The target was a YfiR family protein from Betaproteobacteria.

Target sequence: MLALLVLPANAEGDRASAESVKAGFVYNFTKFSTWPAPGGGADPLRICTLGRGALNGQLARLQGRTVGEREIEIQVWPPSDDWAKCHVLFVSREDGERAESILRQLAGKPVLTIGDVPDFSRRGGMIELIELENKLRFNISLVTVQRSGLRMSSQLLKLATRVWQ

Starting binder sequence: MSFEELLKDPPLFKLARPFFYDIMMEFYKEHNFNVSEEEIRRRAEFVFRKIFGDIDSEESYEVFEMLAEEALRRFKEYKKKAQQ

Computed backbone of the complex, before any changes:
């Protein structure tokens, strides 16, 4: 029997591919968001990640890319004292048991919180990544965004599967 | 709105296209632009399915071909710039 050596497309490679799609969504979410910053200029856009796994590696590839005039700076596993200094904080499902504590610490602060933790957007997170019928989708908590002082483009809201007000 | 509804609404689809192209560009950079056109098409199909869904209708096939052709054109353009 000629066993199909089409292993599921390199199981590692397929997982990296799926995580690269998530990283692309994170990158694009920053294009639709505006932070309340004096000076608003060339300061780096700091994207911080928590958790372990392939997504951290894919997010790290965004280092040095730009959003407007801001260069992206990636920080993996920042100390908790530094979380509020992030413009974006990604919380992985592997850290789901810590999600509410993290989100409580960041409540009302202009940090774009994104996570693939179950029910992330109903637990105080802003953007929840979900898979729906093998497609990547996202939910948004608009009330959380509004309380933070972030501004989010209505165009991104139109792309969301659900928006909670 | 789901991304599937975007395929049937050209203004909203225009908002979603950058997601596809940005992800493809990261794929090129990850491999230092050393990928074949066949590899590009396979990755484009994977990314398309993740964003938009299955390619199972004439409409979805036409949209996929349009996006894949543009992704390939961008690959050739940026590979040339990366070698300078």
């Amino acid at each position: 029997m000629l066993a199909l050596l089409v292993l599921p497309a390199n199981a590692e490679g397929d997982r990296a591919s799926a995580e690269s799609v998530k990283a692309g969504f994170v990158y694009n979410f920053t294009k639709f968001s505006t932070w309340p910053a004096p000076g608003g200029g060339a300061d780096p856009l700091r994207i911080c990640t928590l958790g372990r796994g392939a997504l951290n590696g894919q997010l790290a590839r965004l280092q040095g890319r730009t959003v407007g005039e801001r260069e992206i700076e990636i920080q993996v596993w920042p100390p908790s004292d530094d979380w509020a200094k992030c413009h974006v904080l990604f919380v992985s499902r592997e850290d789901g048991e810590r999600a509410e504590s993290i989100l409580r610490q960041l409540a009302g602060k202009p940090v774009l919180t994104i996570g693939d933790v179950p029910d992330f957007s109903r637990r105080g997170g802003m953007i929840e990544l979900i898979e729906l019928e093998n497609k990547l989708r996202f939910n948004i908590s608009l009330v959380t965004v509004q309380r933070s002082g972030l501004r989010m483009s209505s165009q991104l809201l139109k792309l969301a599967t659900r928006v909670w007000q | 709105m789901s991304f599937e509804e975007l395929l049937k609404d050209p203004p909203l689809f225009k908002l979603a296209r950058p997601f596809f192209y940005d992800i493809m560009m990261e794929f090129y950079k990850e491999h230092n632009f050393n990928v074949s056109e066949e590899e590009i098409r396979r990755r484009a199909e994977f990314v398309f399915r993740k964003i938009f869904g299955d390619i199972d209708s004439e409409e979805s096939y036409e949209v996929f071909e349009m996006l894949a052709e543009e992704a390939l054109r961008r690959f050739k353009e940026y590979k040339k710039k990366a070698q300078q």

All structures and outcomes described here were computed, and none was measured experimentally.

## Candidate 1

With p.Phe3Tyr/p.Phe19Tyr/p.Asp22Glu, predicted binding dropped sharply, and no reliable complex emerged. Both binder phenylalanines had rested against target Phe25, while binder Asp22 had hydrogen-bonded to target Asn28 and paired with target Lys31. Added hydroxyls or a longer acid may have fitted poorly, but their effects were inseparable. The starting design remained the incumbent.

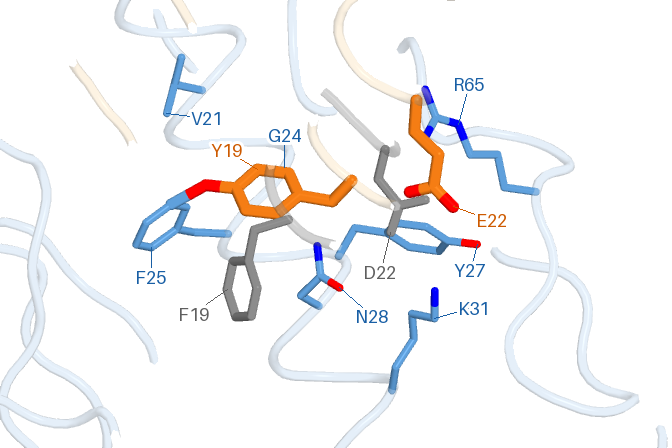
Binder p.Phe19Tyr/p.Asp22Glu near target Phe25, Asn28 and Lys31, with old side chains gray, new ones orange and target residues blue. In every panel, a dashed line is a polar contact in that particular model; the description keeps to bonds found in a majority of the models.

## Candidate 2

The modelled changes p.Phe3Leu/p.Ile23Leu/p.Lys50Arg appeared to impair binding severely. Binder Ile23 had lain against target Val21, Gly24 and Phe25, and binder Lys50 had formed a salt bridge with target Glu131. Although chemically conservative, the changes left no dependable pose from which to identify a cause.

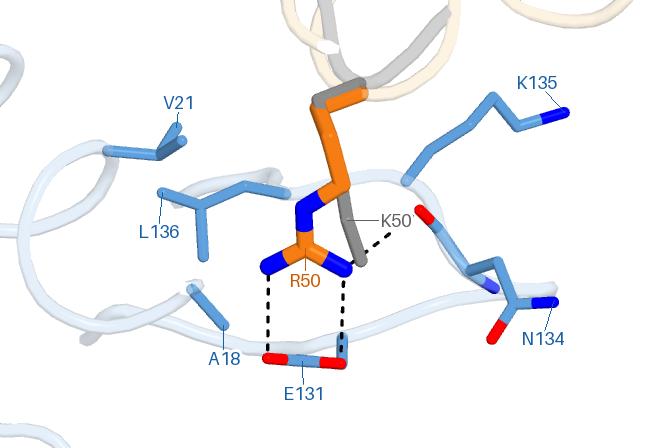
Binder p.Lys50Arg beside target Val21, Glu131 and Asn134.

## Candidate 3

The variant p.Met1Asn/p.Glu30Met/p.Arg43Gln matched the incumbent in predicted affinity and was not retained. Binder Asn1 added a hydrogen bond to the backbone of target Lys158. Binder Met30 still contacted target Arg61, and binder Gln43 still hydrogen-bonded to target Ser17, suggesting that neither contact required a charge.

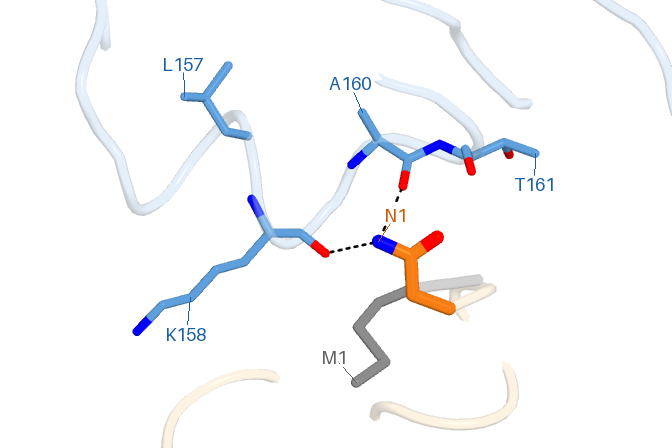
Binder p.Met1Asn near target Lys158, Ala160 and Thr161.

## Candidate 4

The computed interaction of p.Phe3Trp/p.Phe19Trp/p.Lys50Trp was far weaker than the incumbent's, and its placement was uncertain. Bulky indoles may have crowded the surface around target Phe25, and binder Trp50 lacked the charge to pair with target Glu131.

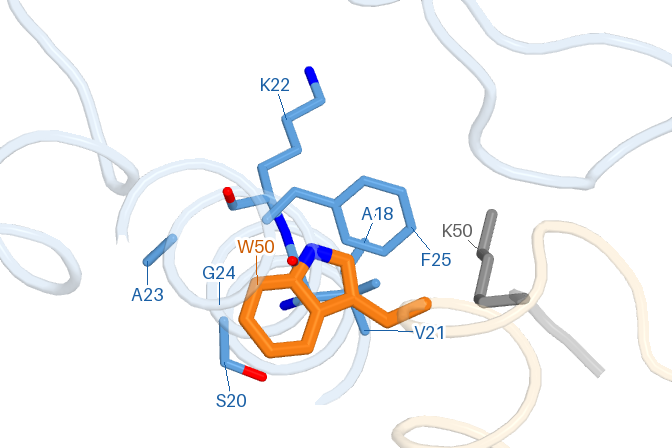
Binder p.Lys50Trp, superimposed on the earlier design's pose, near target Ala18, Val21 and Phe25.

## Candidate 5

Adopting p.Phe3Tyr/p.Phe19Leu/p.Arg49Phe was predicted to cost much of the binding. Binder Arg49 had only grazed the target, whereas binder Phe19 had engaged target Phe25, Asn28, Phe32 and Leu159. Again no credible pose resulted. Every such candidate had altered binder Phe3, though never alone.

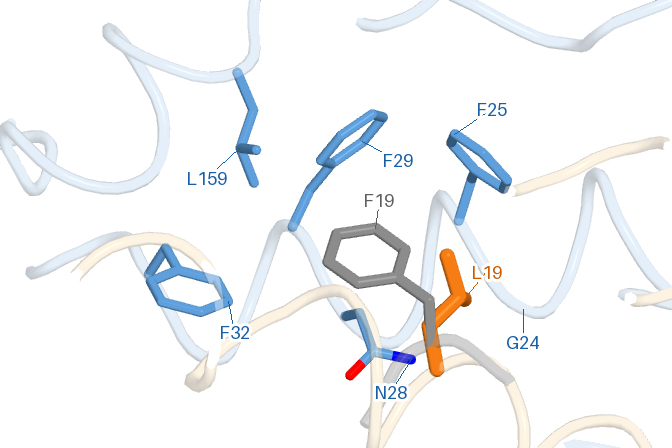
Binder p.Phe19Leu among target Phe25, Asn28, Phe32 and Leu159.

## Candidate 6

For p.Phe19Ile, the computed verdict was a loss. Binder Ile19 kept target Phe25 and Asn28 but no longer reached Phe32 or Leu159. The pose shifted, bringing binder Val47 against target Val21 while binder Phe3 and Glu4 lost contacts. This isolated change suggested that a shorter, branched side chain could not span the hydrophobic patch covered by the ring.

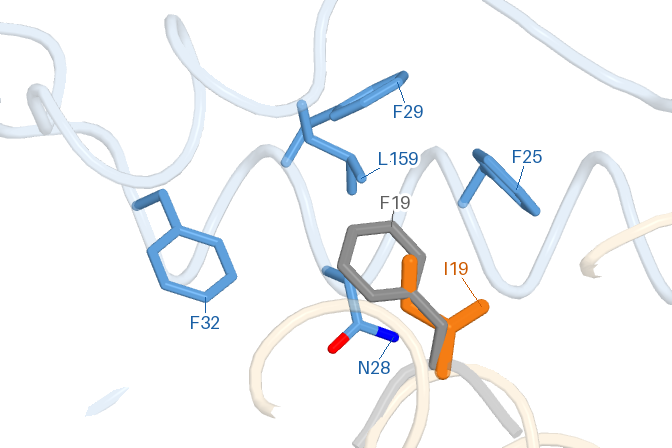
Binder p.Phe19Ile facing target Phe25, Phe32 and Leu159.

## Candidate 7

With p.Glu26Leu/p.Lys29Glu/p.Lys50Arg, predicted binding rose, and this candidate became the incumbent. Binder Leu26 gave up a salt bridge with target Arg65 but added nonpolar contact with target Ala23 and Leu62. Binder Glu29 took over that bridge, replacing a lysine whose positive charge had sat close to the arginine's. Binder Arg50 preserved the pairing with target Glu131 and the backbone hydrogen bond with target Leu136. Better packing and relief of repulsion plausibly contributed, although no change could be credited individually.

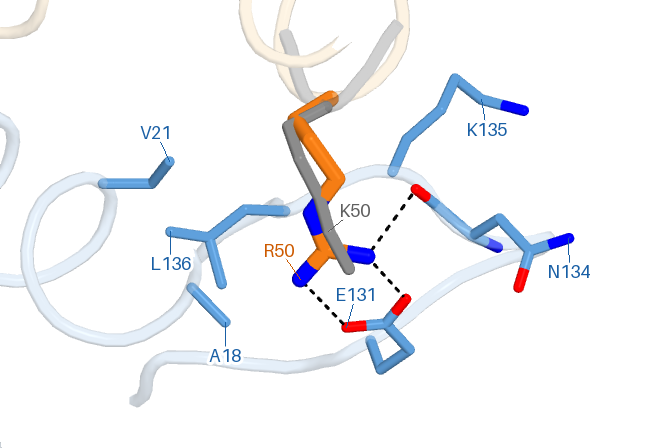
Binder p.Lys50Arg alongside target Glu131, Asn134 and Leu136.

## Candidate 8

In the model, p.Leu12Phe/p.Phe19Val/p.Glu30Asn greatly impaired binding. Binder Val19 lost target Phe29, Phe32 and Leu159, echoing the isoleucine result. Binder Phe12 kept target Leu159 but lost Lys158, and binder Asn30 stayed against target Arg61. Binder Ile23 also parted from target Phe25, so reduced hydrophobic coverage was a likely contributor.

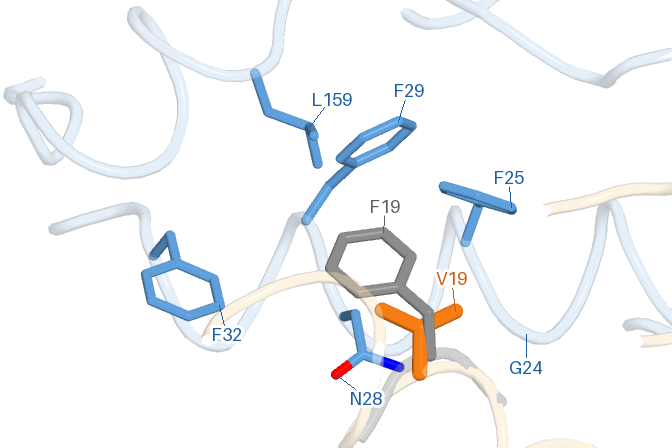
Binder p.Phe19Val opposite target Phe25, Phe29, Phe32 and Leu159.

## Candidate 9

The variant p.Leu15Tyr/p.Ile23Leu/p.Met25Val showed a loss of predicted affinity. Binder Tyr15 still met target Gln155, binder Leu23 retained target Val21, Gly24 and Phe25, and binder Val25 remained peripheral. Binder Phe46 lost target Ala18, but the contacts otherwise offered little explanation.

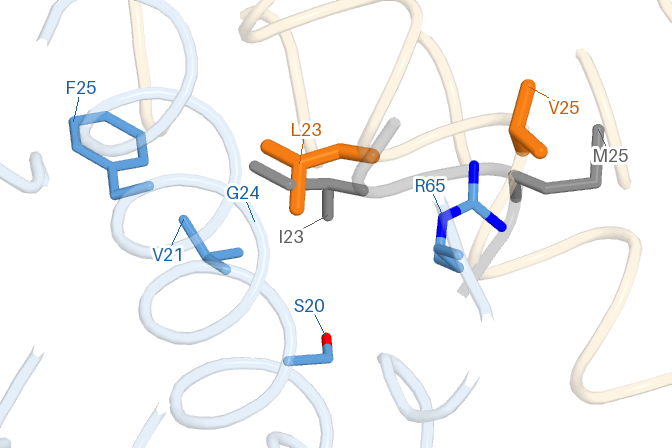
Binder p.Ile23Leu/p.Met25Val near target Val21, Gly24, Phe25 and Arg65.

## Candidate 10

The modelled interaction of p.Met1Lys/p.Arg17Lys/p.Arg50Gln was about as strong as that of the incumbent, which was kept. Binder Lys1 lost a backbone hydrogen bond to target Arg137, and binder position 17 had no stable contact either way. Binder Gln50 forfeited the salt bridge with target Glu131 yet still touched target Val21 and bonded to the backbone of target Asn134 and Leu136. Those contacts may have mattered more than the charge.

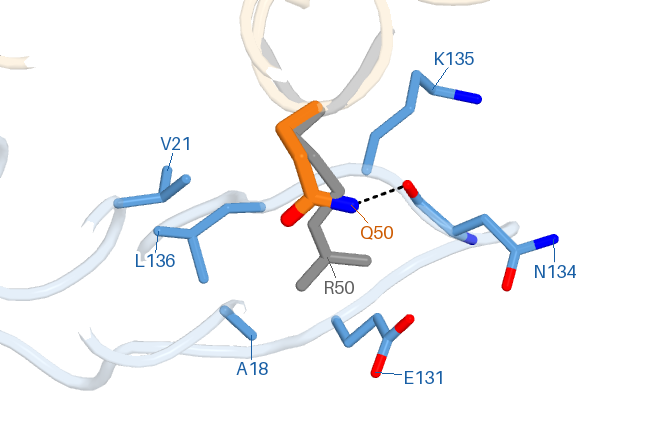
Binder p.Arg50Gln beside target Val21, Glu131, Asn134 and Leu136.

## Candidate 11

Introducing p.Pro18Ser was predicted to improve binding, making this the new incumbent. Where the proline had merely brushed target Asn28, binder Ser18 hydrogen-bonded to target Asn28 and Lys31 and rested against Phe32. Binder Asp9 gained a salt bridge with target Lys158, and binder Pro11 and Leu12 reached target Gln155. The small hydroxyl side chain apparently suited this polar site, and removing proline may also have let the helix settle closer.

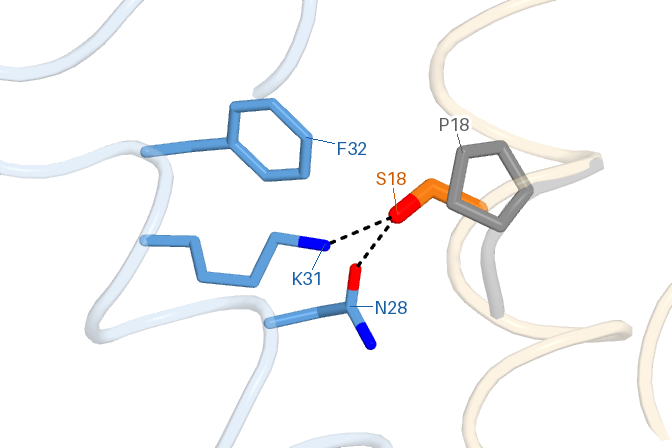
Binder p.Pro18Ser next to target Asn28, Lys31 and Phe32.

## Candidate 12

For p.Phe19Leu/p.Glu29His/p.Arg50Tyr, the computed verdict was a large loss. Binder Leu19 retained only target Phe25 and Asn28, and binder His29 reduced the salt bridge with target Arg65 to a hydrogen bond. Binder Tyr50 lay along target Asn134 to Leu136 but lost the Glu131 pairing and the Leu136 backbone bond, while binder Ile51 left target Phe25 and Arg137. New contacts elsewhere apparently did not compensate.

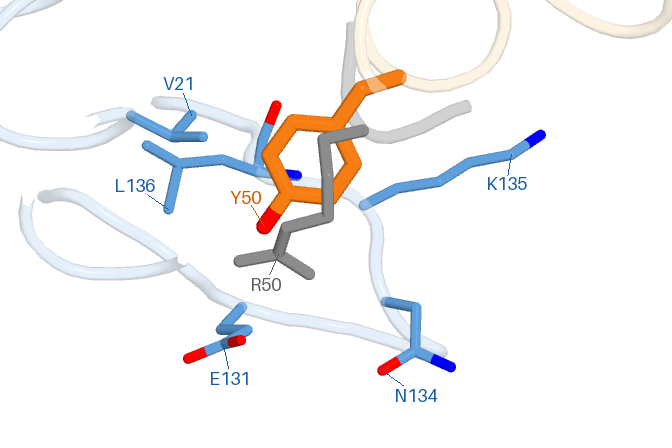
Binder p.Arg50Tyr near target Glu131, Asn134, Lys135 and Leu136.

## Candidate 13

With p.Leu12Lys, predicted binding dropped. Binder Leu12 had contacted target Gln155, Lys158 and Leu159, whereas the lysine met only Lys158, a like charge. Although binder Leu15 gained target Leu159, binder Ser18 and Phe19 both lost target Phe32, and the serine's bond to target Lys31 disappeared. The leucine therefore seemed to help seat the helix.

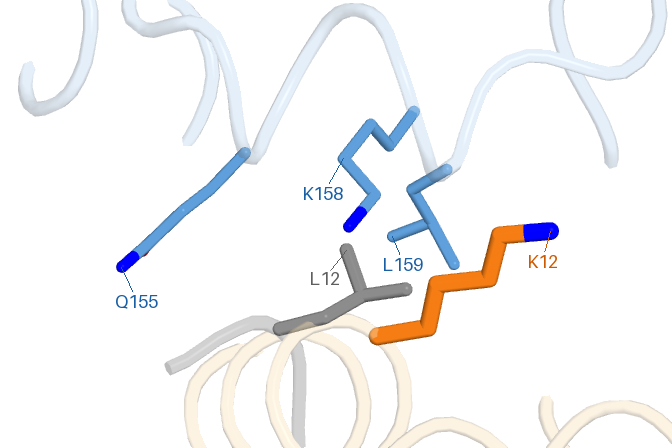
Binder p.Leu12Lys facing target Gln155, Lys158 and Leu159.

## Candidate 14

The modelled changes p.Leu15Lys/p.Glu29Asp/p.Arg50Glu appeared to weaken binding greatly. Binder Lys15 lost target Leu156 and brought charge beside target Phe32, while binder Asp29 maintained the bridge to target Arg65. Binder Glu50 lost target Val21 and Glu131, and binder Ile51 lost its backbone bond to target Arg137. Charge on a nonpolar patch and an acid replacing the partner of target Glu131 were both plausible causes.

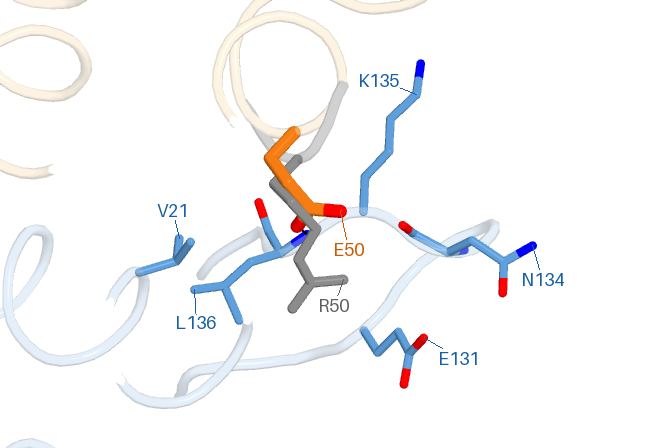
Binder p.Arg50Glu near target Val21, Glu131 and Lys135.

## Candidate 15

The variant p.Ser18Asn/p.Leu26Glu/p.Glu30Asp suffered a large loss of predicted affinity. Binder Asn18 lacked the serine's hydrogen bonds to target Asn28 and Lys31. Binder Glu26 abandoned target Ala23 and Leu62 for Arg65, without forming a salt bridge, and the shorter binder Asp30 lost a hydrogen bond to target Gln58. These losses probably combined, though their shares were unresolved.

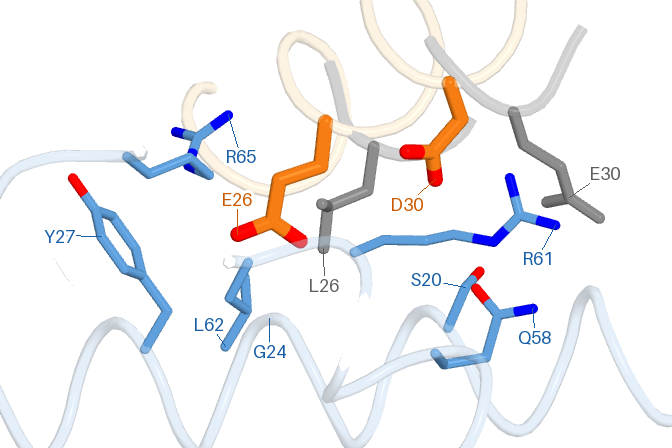
Binder p.Leu26Glu/p.Glu30Asp near target Gln58, Arg61, Leu62 and Arg65.

## The final design and the target's preferences

Candidate 11 was the best design overall, carrying p.Pro18Ser/p.Glu26Leu/p.Lys29Glu/p.Lys50Arg. Its interface was modelled with confidence, and its predicted binding far exceeded that of the starting design.

Final binder sequence: MSFEELLKDPPLFKLARSFFYDIMMLFYEEHNFNVSEEEIRRRAEFVFRRIFGDIDSEESYEVFEMLAEEALRRFKEYKKKAQQ

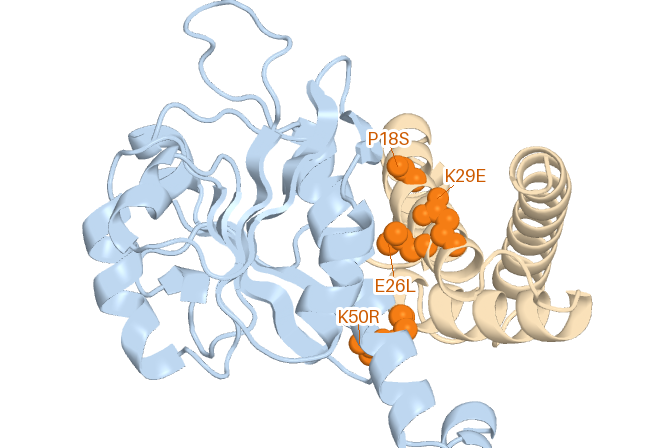
The final complex, with the target pale blue, the binder pale orange and side chains that differ from the start as orange spheres.

The predictions favored a binder whose second helix covered the hydrophobic surface around target Phe25, Phe32 and Leu159. Single changes supported phenylalanine at binder position 19, leucine at 12 and serine at 18, the last bonding to target Asn28 and Lys31. Binder Leu15, Ile23 and Ile51 extended the nonpolar contact, and binder Asp22 added polar contact, although none was tested alone.

Combined changes favored leucine at binder position 26, against target Ala23 and Leu62, and glutamate at 29, opposite target Arg65. At binder position 50, arginine or glutamine appeared acceptable, each reaching target Val21 and the backbone of Asn134 and Leu136. Binder positions 1, 17 and 43 seemed more permissive, as did 30, where methionine was tolerated.

The predictions argued most directly against smaller aliphatic residues at binder position 19 and lysine at 12. With less certainty, they disfavored larger rings at binder position 19, lysine at 15, aromatic or acidic residues at 50, and replacement of binder Phe3, even though it made no firm contact in the final interface.